Student: How can a small helical binder cover a patch where aromatic and aliphatic side chains lie among lysines and an arginine? The target is ADP-ribosylation factor-like protein 11, from Protostomia.

Target: MGSTFSKRLQSLIESLPFFQTLHITMVGLDSAGKTTALYRLKFGQYINTLPTIGFNCEKIKFDFRKSKKLHYFQGVSFTIWDIGGQDKLRPLWIPYTRCTDGIIFMVDSVDDDRFEEARIELMRTLKFPQNAQVPVLIFANKHDLPNSKTPDEITQALGLNDLNGKHLWHIQSCCSITGDDLEDGLEHLYEMILERRRMQKLQPNNQFHHLSNHNHSNHHGKRKR

Starting binder: SEAERRLRRSERTVDRRGIALARLFLRVGNQEPADPADLARLRRLNGVYLAAYDIREEDARRV

Tutor: It has to bury greasy surface while leaving polar groups with partners or water. Here two binder helices lie across the target's strands and a neighbouring helical stretch. All the structures and effects we discuss come from a structural model, so they are plausible but untested.

Student: What comes of swapping binder Asn30 to Asp and Gly47 to Ser?

Tutor: The pair is predicted to be highly advantageous, and becomes the parent. Asp30, on the first helix, keeps the hydrogen bond to target His23, and its charge may suit this lysine-rich region. Ser47, like the glycine, makes no steady contact but may stabilize the second helix. Contacts elsewhere come and go, and neither swap can take sole credit.

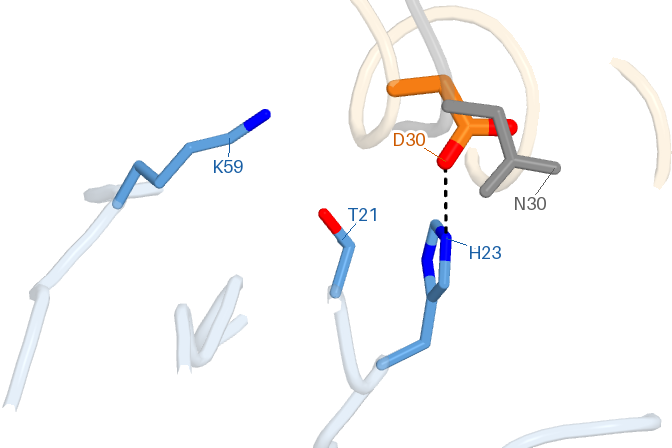
Binder Asn30 to Asp near target Thr21, His23 and Lys59, with the old side chain gray, the new orange and target residues blue. Throughout, dashed lines are the polar contacts of just the one model drawn; the text follows the consensus of the predictions, so the two can differ.

Student: And Leu26 to Asp with Arg43 to Ile?

Tutor: This variant is predicted to be severely damaging. The parent's Leu26 rests against target His23, and Arg43 against target Phe55; afterwards, no reliable binding arrangement emerges. Burying a carboxylate in leucine's place could be costly, though either swap may be responsible.

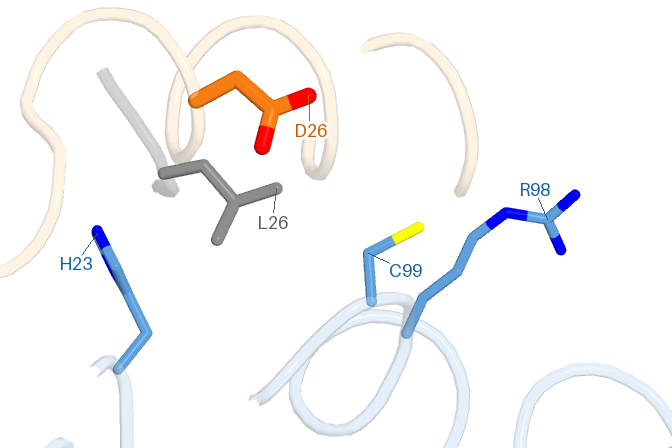
Leu26 to Asp, overlaid on the parent's pose, near target His23, Arg98 and Cys99.

Student: What about Asn46 to Asp alone?

Tutor: That is predicted to be very damaging. Asn46, on the second helix, touches target Leu92 and hydrogen-bonds to target Tyr96, whereas the variant has no dependable placement. Aspartate keeps the shape but loses the donor group and adds charge, probably a poor fit for these greasy surroundings.

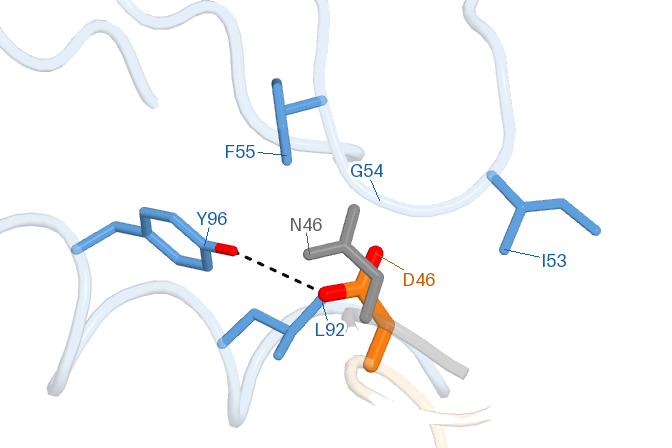
Asn46 to Asp near target Phe55, Leu92 and Tyr96.

Student: Suppose Phe25 to Arg accompanies Asn46 to Asp?

Tutor: The combination is predicted to be strongly damaging. The parent's Phe25 lies against target Trp81, Tyr96 and Thr100, but the variant cannot be placed with confidence. Asp46 does that alone, so we learn little about the arginine.

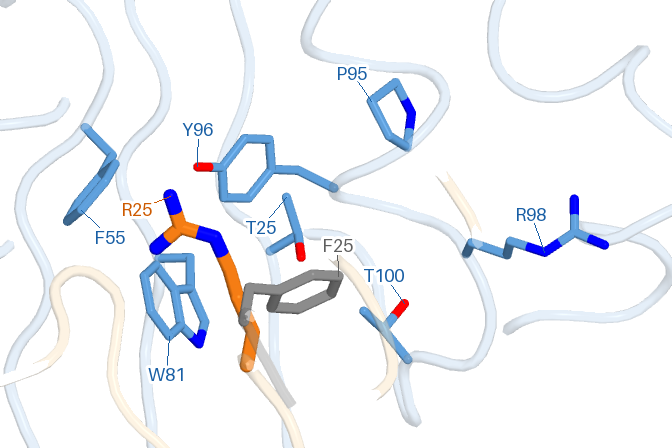
Phe25 to Arg, overlaid on the parent's pose, near target Trp81, Tyr96 and Arg98.

Student: How do Leu26 to Met and Leu39 to Tyr fare?

Tutor: Together they are predicted to be heavily damaging. Met26 keeps target His23 and reaches Cys99, but Tyr39 gives up leucine's contact with target Phe55. Binder Leu42 and Asn46 also lose packing against target Tyr96, suggesting that the second helix sits less snugly.

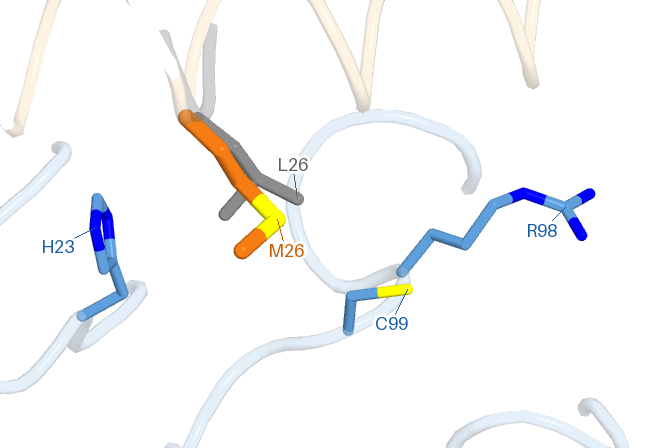
Leu26 to Met near target His23, Arg98 and Cys99.

Student: What of Asn46 to His with Ser47 to Asp?

Tutor: Here too the result is predicted to be severely damaging, and the docking becomes uncertain. Histidine may be unable to copy asparagine's fit against target Leu92 and Tyr96. Ser47 has no steady contact to lose, but a charge there could still contribute.

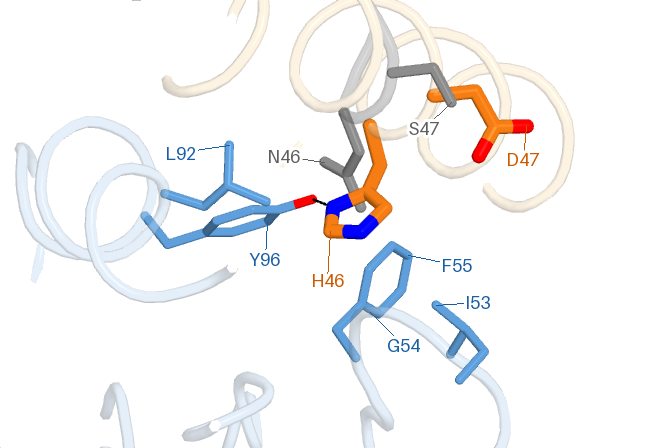
Asn46 to His and Ser47 to Asp near target Phe55, Leu92 and Tyr96.

Student: And Gly29 to Trp with Ala60 to Phe?

Tutor: These are predicted to be very damaging, leaving no credible complex. Gly29's backbone hydrogen-bonds to target Lys59 and Thr79, while Ala60 touches target Leu89 and bonds through its backbone to Gln86. Such close approaches may leave little room for rings.

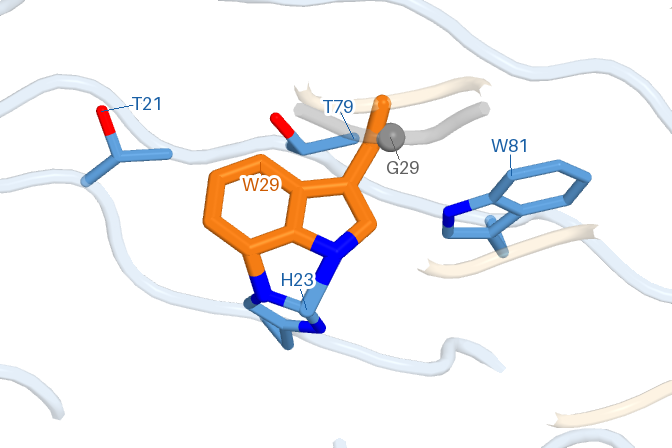
Gly29 to Trp near target His23, Thr79 and Trp81.

Student: What does Tyr53 to Phe do?

Tutor: Removing that hydroxyl is predicted to be strongly damaging. The ring, on the second helix, still meets target Pro91, but the binder shifts, parting Leu42 from target Tyr96 and Ala60 from target Leu89. The contacts don't reveal why the hydroxyl matters.

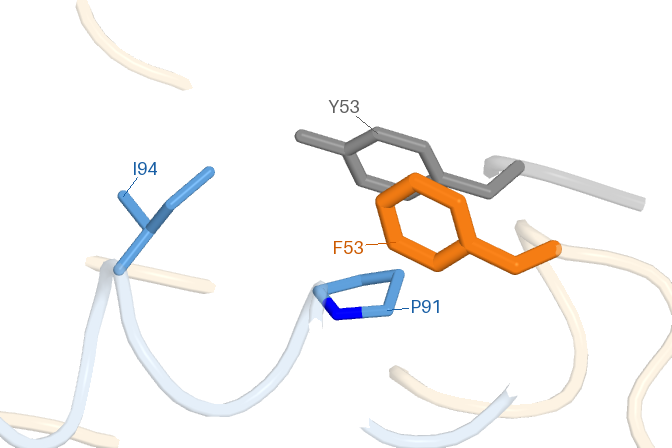
Tyr53 to Phe near target Pro91 and Ile94.

Student: How about Phe25 to Tyr with Tyr49 to Val?

Tutor: The pair is predicted to be highly damaging, with no trustworthy fit. Tyr49 spans target Pro91, Leu92 and Pro95, which a short valine probably cannot do. The added hydroxyl near target Trp81 can't be judged separately.

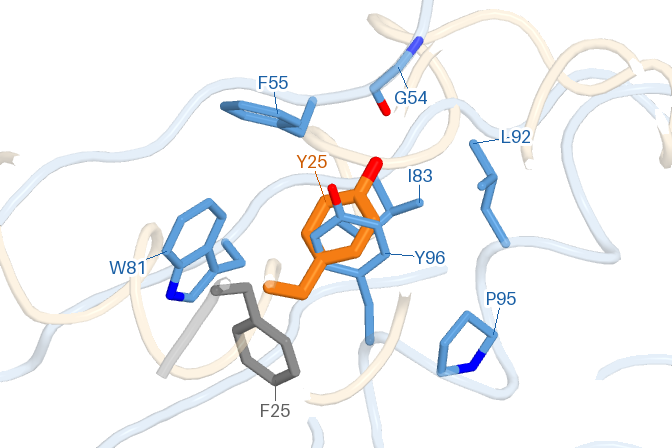
Phe25 to Tyr, overlaid on the parent's pose, near target Trp81, Leu92 and Tyr96.

Student: And Leu24 to Gln with Phe25 to Arg?

Tutor: This variant is predicted to be severely damaging, and its position on the target is unresolved. Leu24 has no steady target contact but might support the binder's fold, while Phe25 covers target Trp81 and Tyr96. The blame can't be divided.

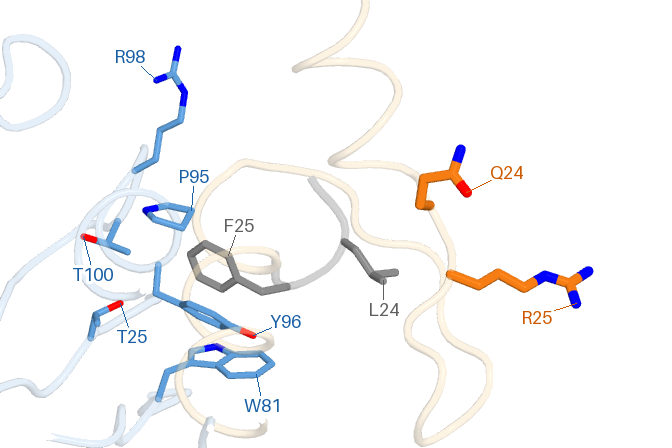
Leu24 to Gln and Phe25 to Arg, overlaid on the parent's pose, near target Trp81, Pro95 and Tyr96.

Student: What follows from Leu50 to Asp and Ile55 to Leu?

Tutor: They are predicted to be very damaging; no convincing arrangement remains. Leu50 covers target Pro91 and Leu92, and Ile55 meets target Lys88 and Pro91. A charge against that nonpolar surface is the likelier cause.

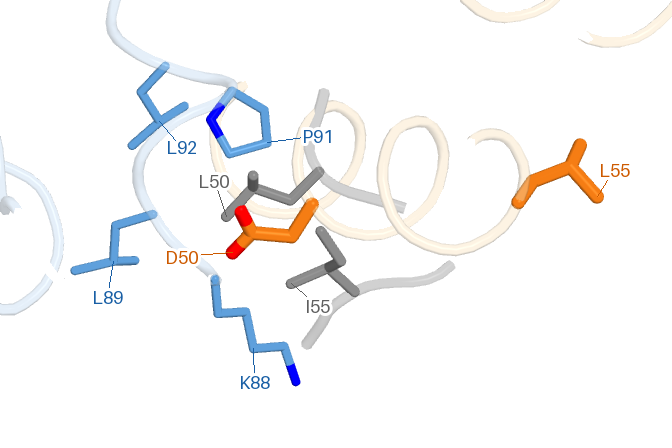
Leu50 to Asp and Ile55 to Leu near target Lys88, Pro91 and Leu92.

Student: What about Val28 to Ile with Leu39 to Ala?

Tutor: The effect is predicted to be heavily damaging, again without a reliable complex. In the parent, Val28 touches target Trp81 and Leu39 touches target Phe55. Alanine may be too short to reach that ring, although the swaps aren't separated.

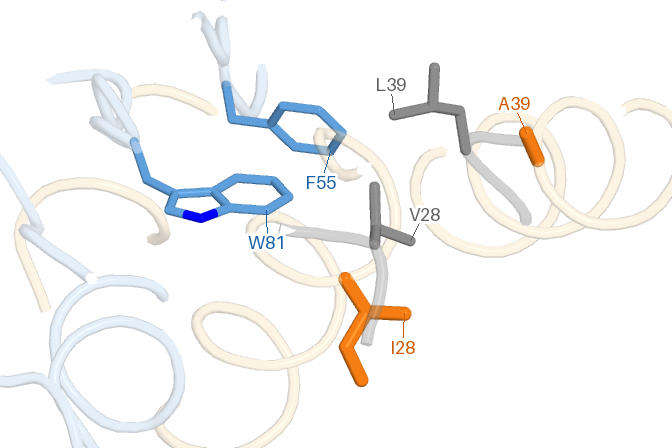
Val28 to Ile and Leu39 to Ala, overlaid on the parent's pose, near target Phe55 and Trp81.

Student: And Leu21 to Val with Tyr53 to Phe?

Tutor: That pairing is predicted to be strongly damaging. Leu21 normally lies against target Pro95 and Tyr96. Phe53 alone hurts but still docks; here the docking itself is uncertain, so the shorter, branched valine may add harm.

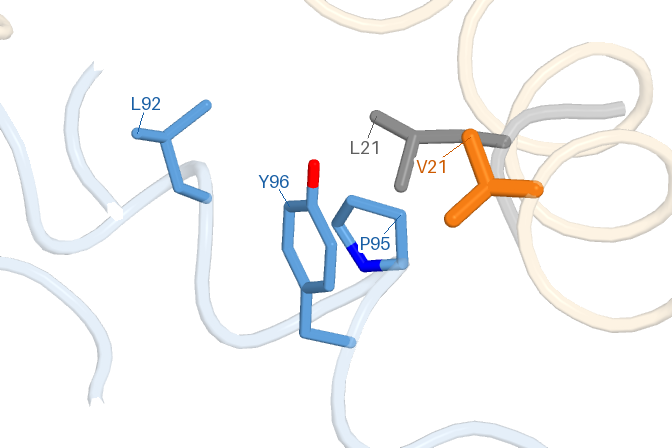
Leu21 to Val near target Leu92, Pro95 and Tyr96.

Student: How does Ala60 to Phe behave alone?

Tutor: It is predicted to be very damaging. The ring reaches target Ile53 and Leu89, and binder Glu32 gains a salt bridge to target Lys61. However, the backbone bond to target Gln86 goes, as does packing by binder Phe25, Leu42 and Leu50. Bulk at this end may disturb the central fit.

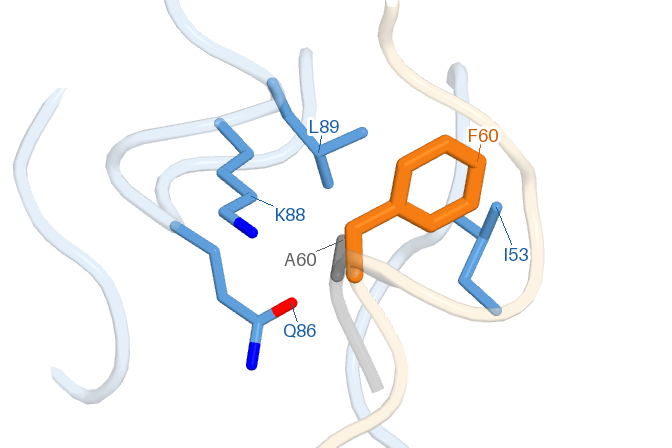
Ala60 to Phe near target Ile53, Gln86 and Leu89.

Student: What about Asp59 to Ala?

Tutor: This swap is predicted to be clearly advantageous, and joins Asp30 and Ser47 in the parent. Asp59 only grazes target Lys88, and alanine makes no steady contact. Binder Glu32 pairs with target Lys61, while some packing near the binder's tail is lost. The contacts hardly explain the gain; alanine's preference for helices might.

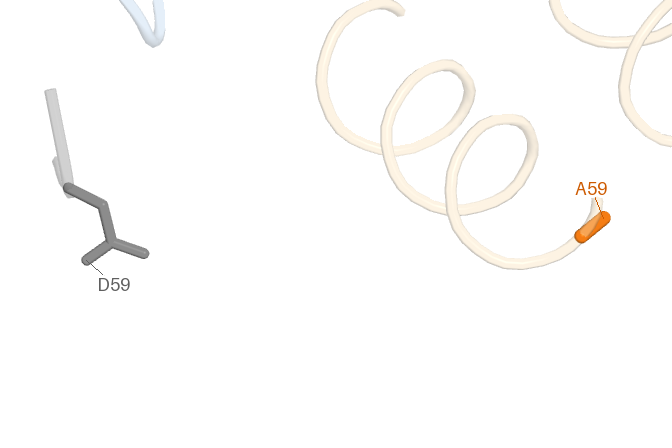
Asp59 to Ala, with the old binder overlaid on the new pose and no target residue close enough to draw.

Student: And Phe25 to Arg with Val28 to Ile?

Tutor: The pair is predicted to be plainly advantageous, and is kept. Arg25 loses target Thr100 but still lies against Trp81 and Tyr96, adding hydrogen bonds to the target backbone at Tyr96 and Arg98. Its long chain apparently supplies packing while its tip finds polar partners. Ile28 retains target Trp81, and binder Ile19 gains contact with target Arg98. Both swaps appeared in damaging variants with other partners and an earlier parent, so context seems to matter, and neither earns the credit alone.

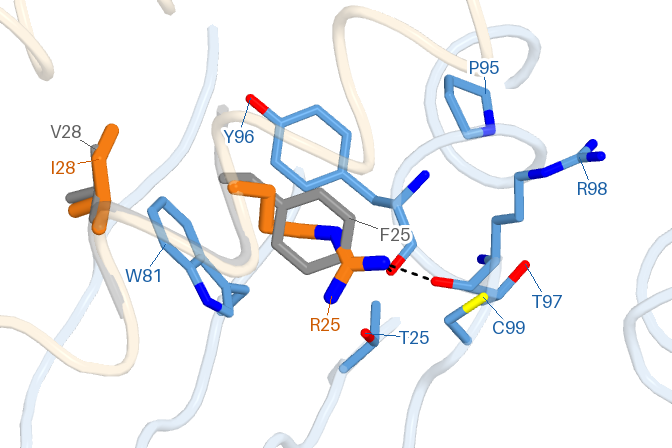
Phe25 to Arg and Val28 to Ile near target Trp81, Tyr96 and Arg98.

Student: Which design comes out best?

Tutor: This last one, predicted to be far better than the start, with a confidently modelled interface. It carries Arg25, Ile28, Asp30, Ser47 and Ala59.

Final binder: SEAERRLRRSERTVDRRGIALARLRLRIGDQEPADPADLARLRRLNSVYLAAYDIREEAARRV

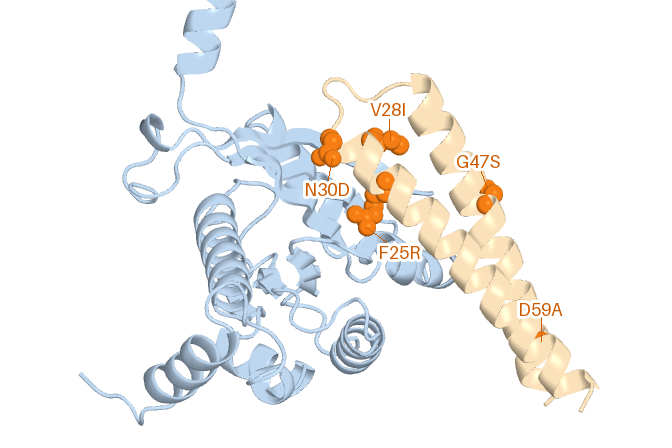
The final complex, with the target pale blue, the binder pale orange and changed side chains as orange spheres.

Student: So what does this target want?

Tutor: The predictions favor nonpolar cover for the target's Phe55, Trp81 and Pro91 to Tyr96, supplied by binder Leu21, Ile28, Leu39, Leu42, Tyr49 and Leu50. Within that cover they favor polar groups with partners: neutral Asn46 at target Tyr96, and Arg25, alongside Ile28, reaching the target backbone. Binder Leu26 and Asp30 meet target His23, Gly29 sits close to the strands, and Asp15 and Glu32 pair with target Arg98 and Lys61.

Single swaps argue against aspartate at binder position 46 and phenylalanine at 53 or 60, so keep Asn46, Tyr53 and a small Ala60. Less certainly, paired swaps argue against charge at 26 or 50, bulk at 29, and shortening 21, 39 or 49.